Q: The target is a virion structural protein, possibly just one domain of it: MSFTFTAPRKDPAATLDYEMDWSAVLSDGETITAQAVTCPDDDITISSVAQASGIVRWRVAGGTSGSSYPITVEITTSAGQVDQRTVSIPVRDR

The starting minibinder is: GVRLLIIPSDGAENYPSILKDYGLDSVLEELAKKKYLPPMKVAPGVYISAIYDGDDYTVLIFKSKDADEEDIEEAEEIAEEMIEKWEEELEQ

A: All structures and effects described here are predictions from a structural model, plausible but not verified by measurement.

Q: The starting design is our reference. In its helices, Leu31 has no steady target contact and Glu77 forms a salt bridge with the target's Arg9. Do L31H and E77Q together reduce affinity?

A: No, predicted affinity seems steady, and the reference stays. Neither new side chain makes steady contact with the target, so the salt bridge appears dispensable.

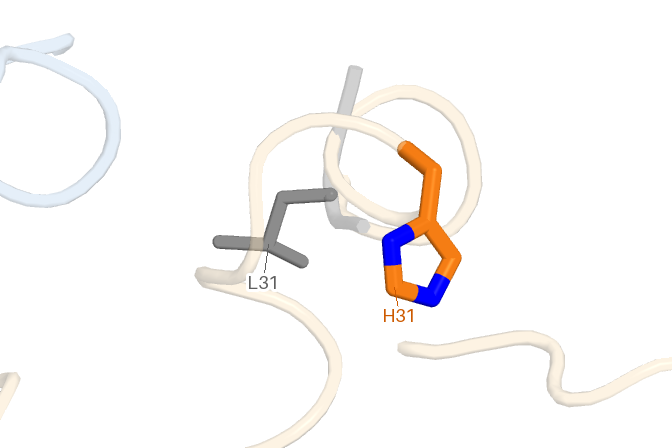
L31H with the old binder overlaid on the new pose, the old side chain gray and the new orange; target residues, blue in close-ups, are too distant to appear. Only one of the repeated predictions is pictured each time, with dashes for its possible hydrogen bonds; a bond that most other predictions lack is treated as absent in the text.

Q: The binder's Val27, in helix 2, also lacks steady target contact. Does the V27K variant outperform the reference at binding?

A: No, it is predicted to underperform. Lys27 makes no steady contact either, and although contacts shift elsewhere, they do not clearly explain the loss.

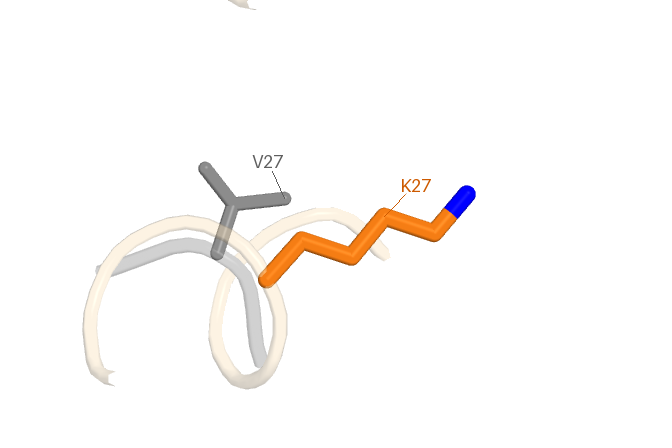
V27K, with no target residue near enough to draw.

Q: Ala50, in the binder's third strand, rests against the target's Phe5. Would A50I hurt the binder's grip?

A: Yes, it is expected to weaken binding greatly, and the model cannot place the binder with confidence. Bulky, branched isoleucine may crowd the space that alanine leaves for Phe5.

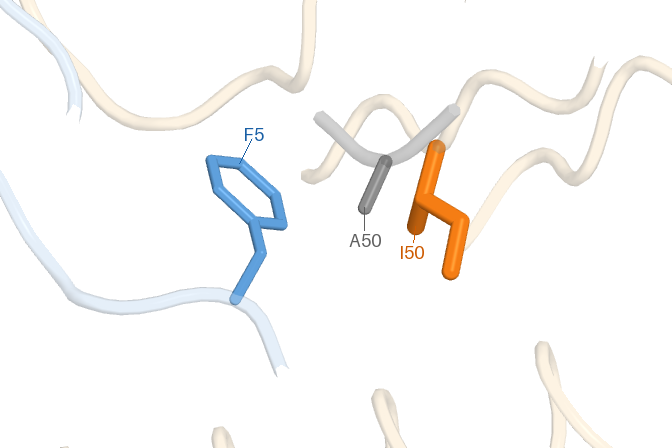
A50I beside the target's Phe5.

Q: Assess whether L31V with E77D damages binding, changing the binder's noncontacting Leu31 and its Glu77, which pairs with the target's Arg9.

A: It doesn't; modelled binding is stable, and the reference stands. Val31 makes no steady contact, and the shorter Asp77 only grazes Arg9, again suggesting that this charge pair contributes little.

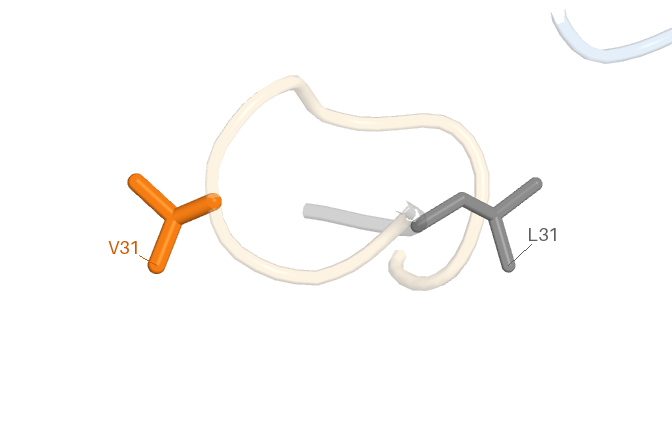
L31V with the old binder overlaid on the new pose and no target residue in range.

Q: E77K reverses the binder's charge in that same salt bridge. Does it reduce affinity?

A: No, computed affinity seems steady, so Glu77 remains. Lys77 sits near the target's like-charged Arg9, but the binder's Glu74 now pairs with that arginine, which may compensate.

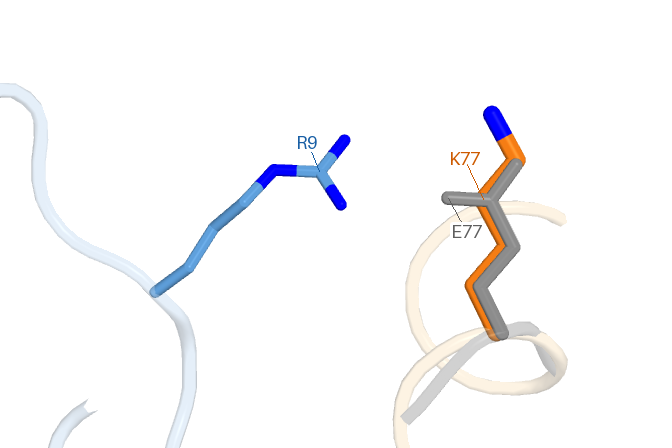
E77K beside the target's Arg9.

Q: Lys41, in the binder's second strand, lies against the target's Glu19. Does the K41M variant bind better than the reference?

A: No, its predicted binding is worse. Met41 still touches Glu19 and adds a backbone hydrogen bond to it, but the binder's third helix loses contacts with the target's Thr6 and Arg9. Removing a positive charge beside a glutamate may also cost some attraction.

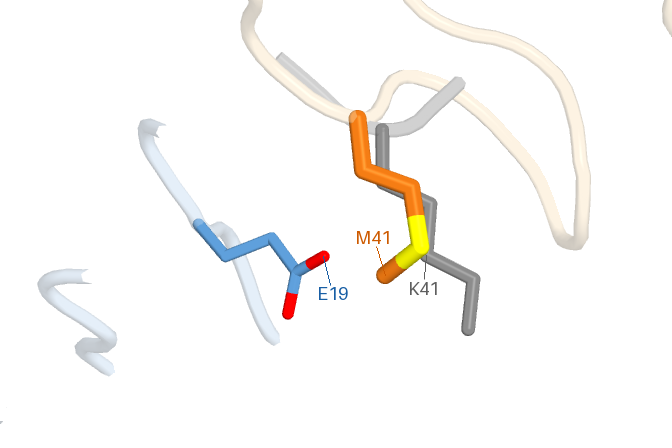
K41M beside the target's Glu19.

Q: The binder's Glu81, in helix 3, touches the target's Thr6. Would E81S loosen its grip?

A: No, binding should hold steady in the model, leaving the reference unchanged. The short Ser81 loses that contact, which suggests it is peripheral.

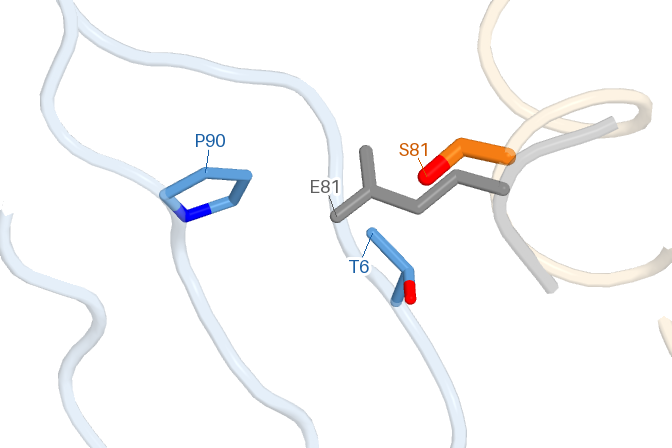
E81S with the target's Thr6 and Pro90.

Q: Pro38, in a binder loop, nestles against the target's Met20, Trp22 and Arg85. Assess whether P38Y damages binding.

A: It does; predicted binding suffers severely, and no reliable pose emerges. Compact proline probably fits this patch closely while shaping the backbone that leads into strand 2. Tyrosine adds bulk and removes that constraint.

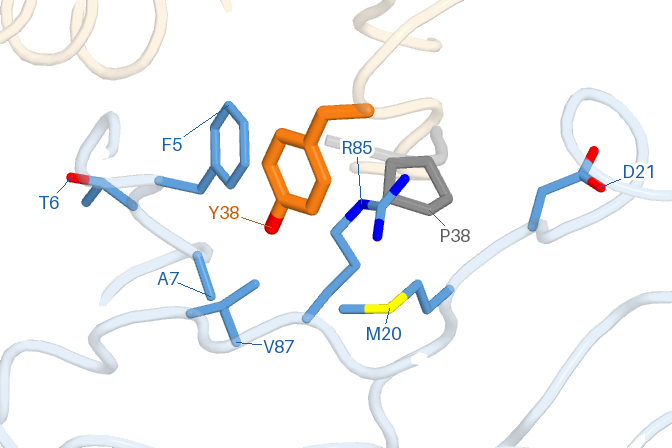
P38Y among target residues including Phe5, Met20 and Arg85.

Q: The binder's Pro39, in strand 2, touches the target's Asp21 and shares a backbone hydrogen bond with it. Its Glu74 forms a salt bridge with the target's Arg94. Do P39D and E74V together reduce affinity?

A: Yes, predicted affinity falls sharply, and the binder's placement becomes uncertain. Asp39 would bring a negative charge beside Asp21, and Val74 cannot form a salt bridge. Either or both could be responsible.

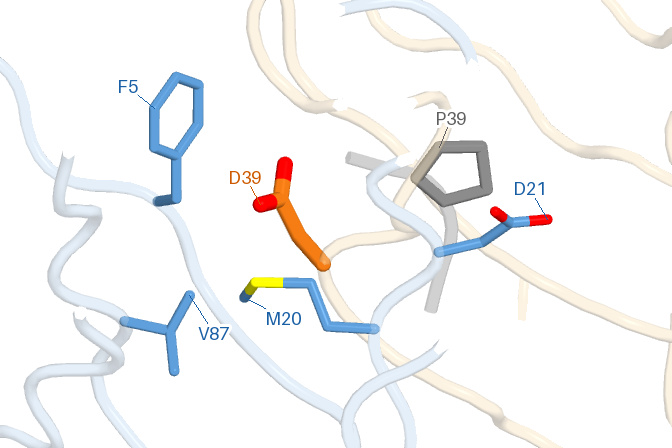
P39D overlaid on the earlier design's pose, near the target's Phe5, Met20, Asp21 and Val87.

Q: Met40, in the binder's second strand, contacts the target's Ala7, Met20, Trp58 and Val87, while its Ala50 meets the target's Phe5. Does the variant with M40I and A50V outperform the reference?

A: No, it underperforms in the prediction. Ile40 keeps Met20 and Val87 but loses Ala7 and Trp58, and Val50 still touches Phe5. Shorter reach at 40 or crowding at 50 could explain the drop.

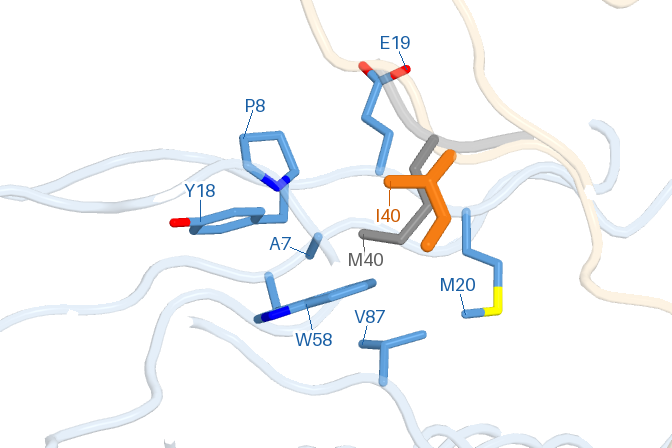
M40I among target residues including Ala7, Met20, Trp58 and Val87.

Q: Leu37, in the binder's loop before strand 2, leans on the target's Phe5. Would L37N hurt its grip?

A: No, binding is expected to hold steady, and Leu37 stays. Asn37 still touches Phe5, and the binder's Met40 and Ile48 now reach that ring too, perhaps offsetting the loss of a hydrophobic side chain.

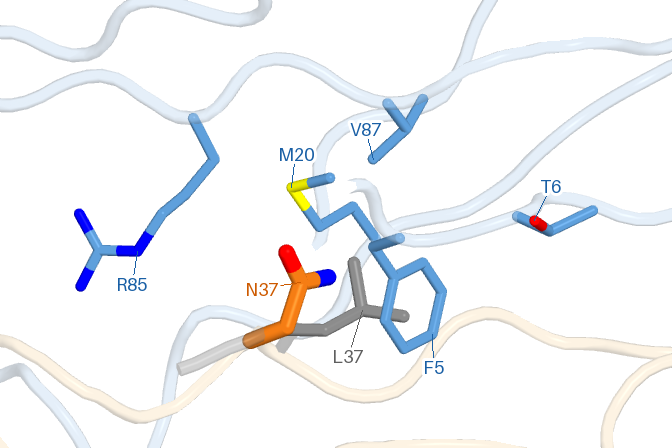
L37N near target residues including Phe5, Arg85 and Val87.

Q: Assess whether P39K damages binding. It replaces the binder's proline that touches the target's Asp21 and bonds to its backbone.

A: It doesn't; predicted binding improves, and this variant becomes the reference. Lys39 keeps both interactions. The pose shifts, bringing the binder's Leu37 against the target's Phe3 and Arg85, while its Tyr36 loses a hydrogen bond to Arg85. Positive charge beside Asp21 may help, consistent with the poor showing of the Asp39 variant, although no salt bridge is modelled.

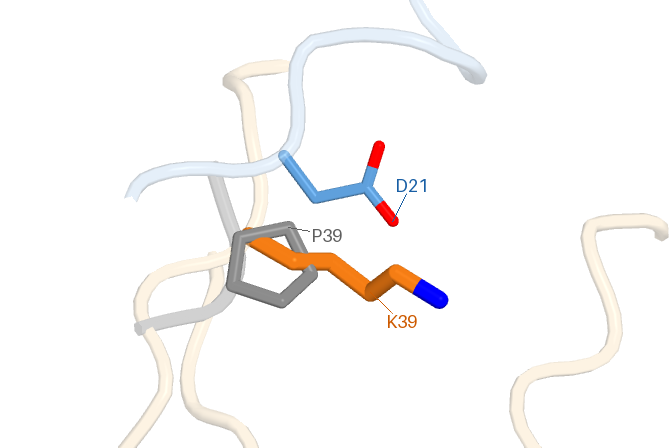
P39K beside the target's Asp21.

Q: With Lys39 in place, does I78F reduce affinity? The binder's Ile78, in helix 3, rests on the target's Thr6 and Pro8.

A: Yes, computed affinity drops steeply, with no dependable pose. A rigid aromatic ring may fit poorly where the helix lies against this target loop.

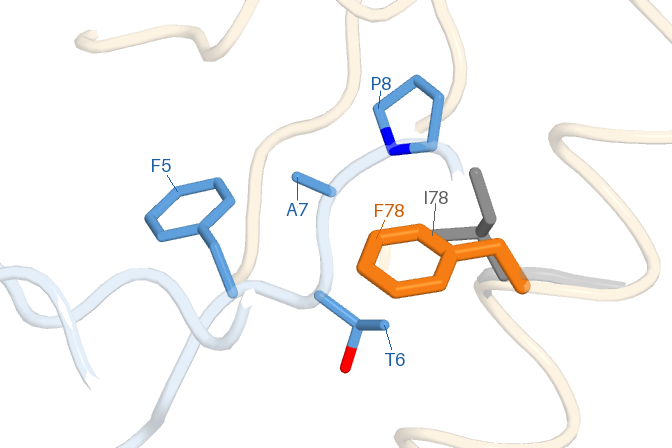
I78F overlaid on the earlier design's pose, beside the target's Phe5 through Pro8.

Q: The binder's Tyr15, in helix 1, touches the target's Ala24, and its Met40 now contacts the target's Phe5, Ala7 and Val87. Does the variant with Y15R and M40W outperform the reference?

A: No, it is predicted to underperform badly, and the model finds no convincing arrangement. Tryptophan may overfill the hydrophobic pocket, or arginine may poorly replace a ring against alanine. Their effects cannot be separated.

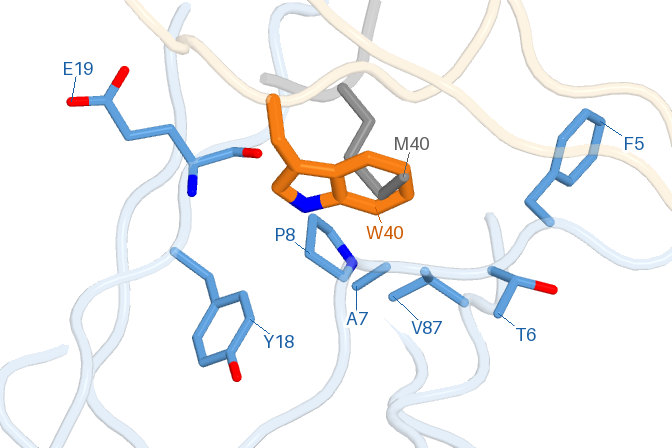
M40W among target residues including Phe5, Ala7, Tyr18 and Val87.

Q: Would M40F alone, replacing that methionine against the target's Phe5, Ala7 and Val87, hurt the binder's grip?

A: No, modelled binding should hold steady, so the reference keeps Met40. Phe40 retains those contacts and also reaches the target's Tyr18 and Trp58. The ring seems to fit, but rearranged contacts around the target's Phe3 may offset any gain.

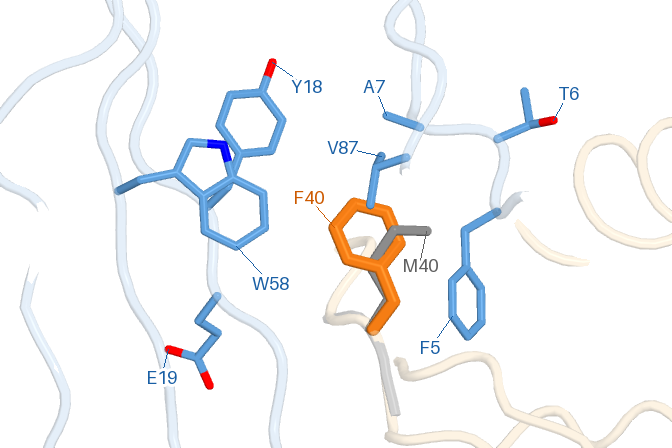
M40F among target residues including Phe5, Tyr18, Trp58 and Val87.

Q: The binder's loop residue Tyr36 now only brushes the target's Ala24 and Val25, and Met40 sits in the same pocket as before. Assess whether Y36F with M40F damages binding.

A: It doesn't; binding is predicted to improve, and both replacements enter the reference. Phe36 settles against Ala24, and Phe40 again extends to the target's Tyr18 and Trp58. The binder's Ile48 meets the target's Phe5, and its Tyr52 hydrogen-bonds to the target's Arg85.

Since M40F alone makes little difference, Y36F appears to tip the balance, at least alongside Phe40. Losing the hydroxyl may let the ring sit more comfortably on a nonpolar spot.

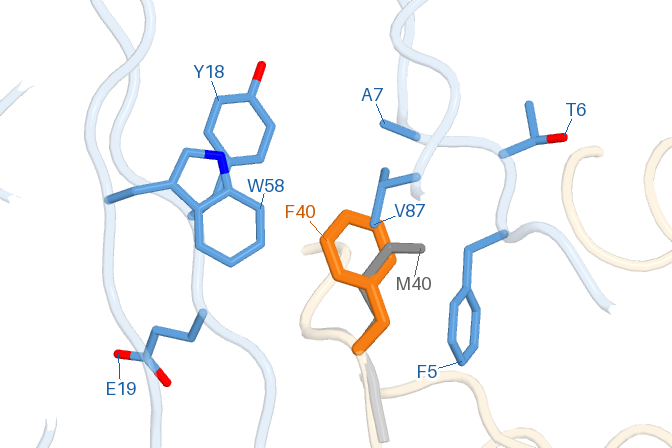
M40F in the paired variant, with target residues including Phe5, Tyr18, Trp58 and Val87.

Q: The binder's Pro38 contacts the target's Met20, Trp22 and Arg85, and its Phe40 contacts the target's Phe5, Ala7, Tyr18, Trp58 and Val87. Do P38L and F40L together reduce affinity?

A: Yes, predicted affinity decreases greatly. Leu38 keeps proline's partners and adds Phe5, but Leu40 retains only Phe5 and Val87. An underfilled pocket, the loss of proline's rigidity, or both may be responsible.

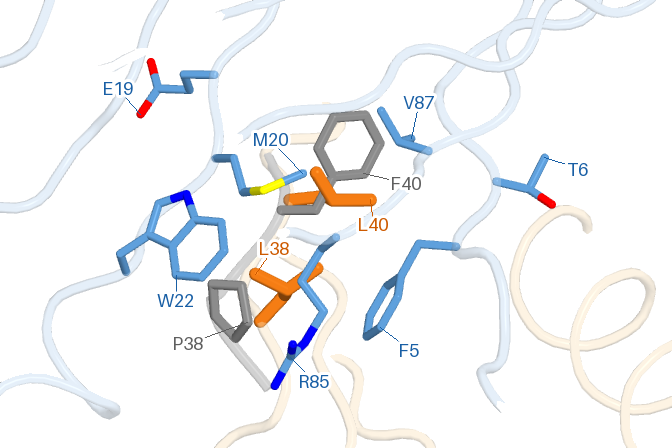
F40L and P38L with target residues including Phe5, Met20, Trp22, Arg85 and Val87.

Q: In the binder's third helix, Ile78 touches the target's Thr6 and Pro8, and Glu89 hydrogen-bonds to the target's Ser2. Does the variant with I78M and E89F outperform the reference?

A: No, its computed binding is weaker. Met78 keeps its neighbors and adds the target's Ala7, while Phe89 trades the hydrogen bonds for contact with the target's Met1. The binder's Tyr52 also loses its bond to the target's Arg85. Lost polar contacts may matter, but neither replacement can be singled out.

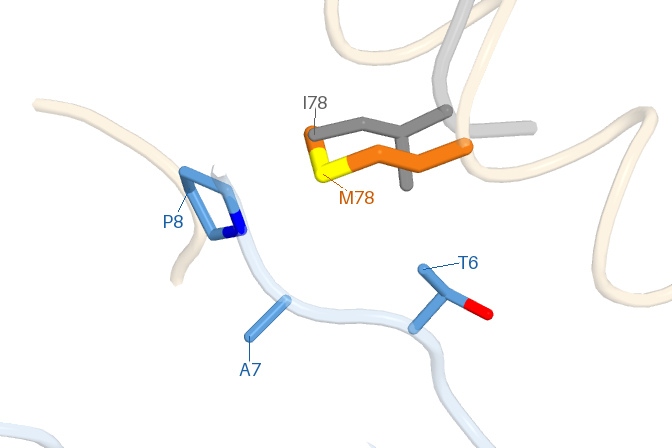
I78M beside the target's Thr6, Ala7 and Pro8.

Q: Which design comes out best overall?

A: The one carrying Y36F, P39K and M40F, which has a confidently modelled interface and is predicted to bind far better than the start: GVRLLIIPSDGAENYPSILKDYGLDSVLEELAKKKFLPKFKVAPGVYISAIYDGDDYTVLIFKSKDADEEDIEEAEEIAEEMIEKWEEELEQ

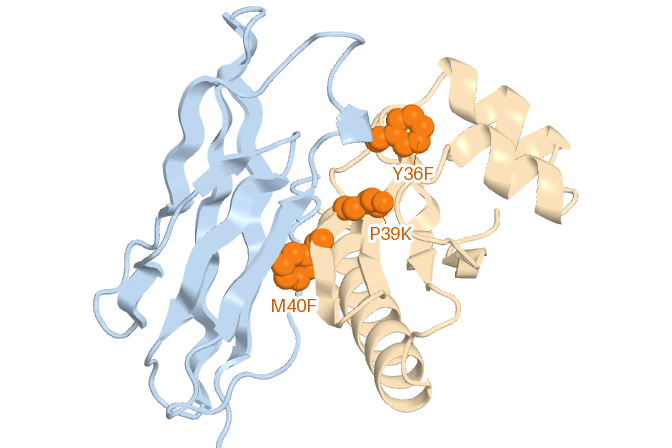
The whole final complex, with the target pale blue, the binder pale orange and side chains that differ from the start as orange spheres.

Q: What does this target want from a binder?

A: The predictions favor a binder strand that pairs with the target's backbone at Glu19 and Asp21, with lysines at binder positions 39 and 41 beside those acidic residues. They favor proline at 38 against the target's Met20, Trp22 and Arg85, and phenylalanine at 36 against its Ala24. The pocket around the target's Phe5, Ala7, Tyr18, Trp58 and Val87 accepts methionine or phenylalanine at binder position 40, with phenylalanine reaching further.

The target's N-terminal stretch provides the other main surface. There the predictions favor keeping the binder's Ala50 small and its Ile78 against Thr6 and Pro8. In the best design, the binder's Tyr52, Tyr57 and Trp86 surround the target's Phe3, and its Glu89 bonds to the target's Ser2, though none is tested alone. Binder positions 31, 37, 77 and 81 seem tolerant of the replacements tried.

The predictions argue against extra bulk at binder positions 38, 50 and 78, and against lysine at 27 or methionine at 41. Aspartate at 39 and isoleucine, leucine or tryptophan at 40 also look unfavorable, though each appears only alongside another replacement.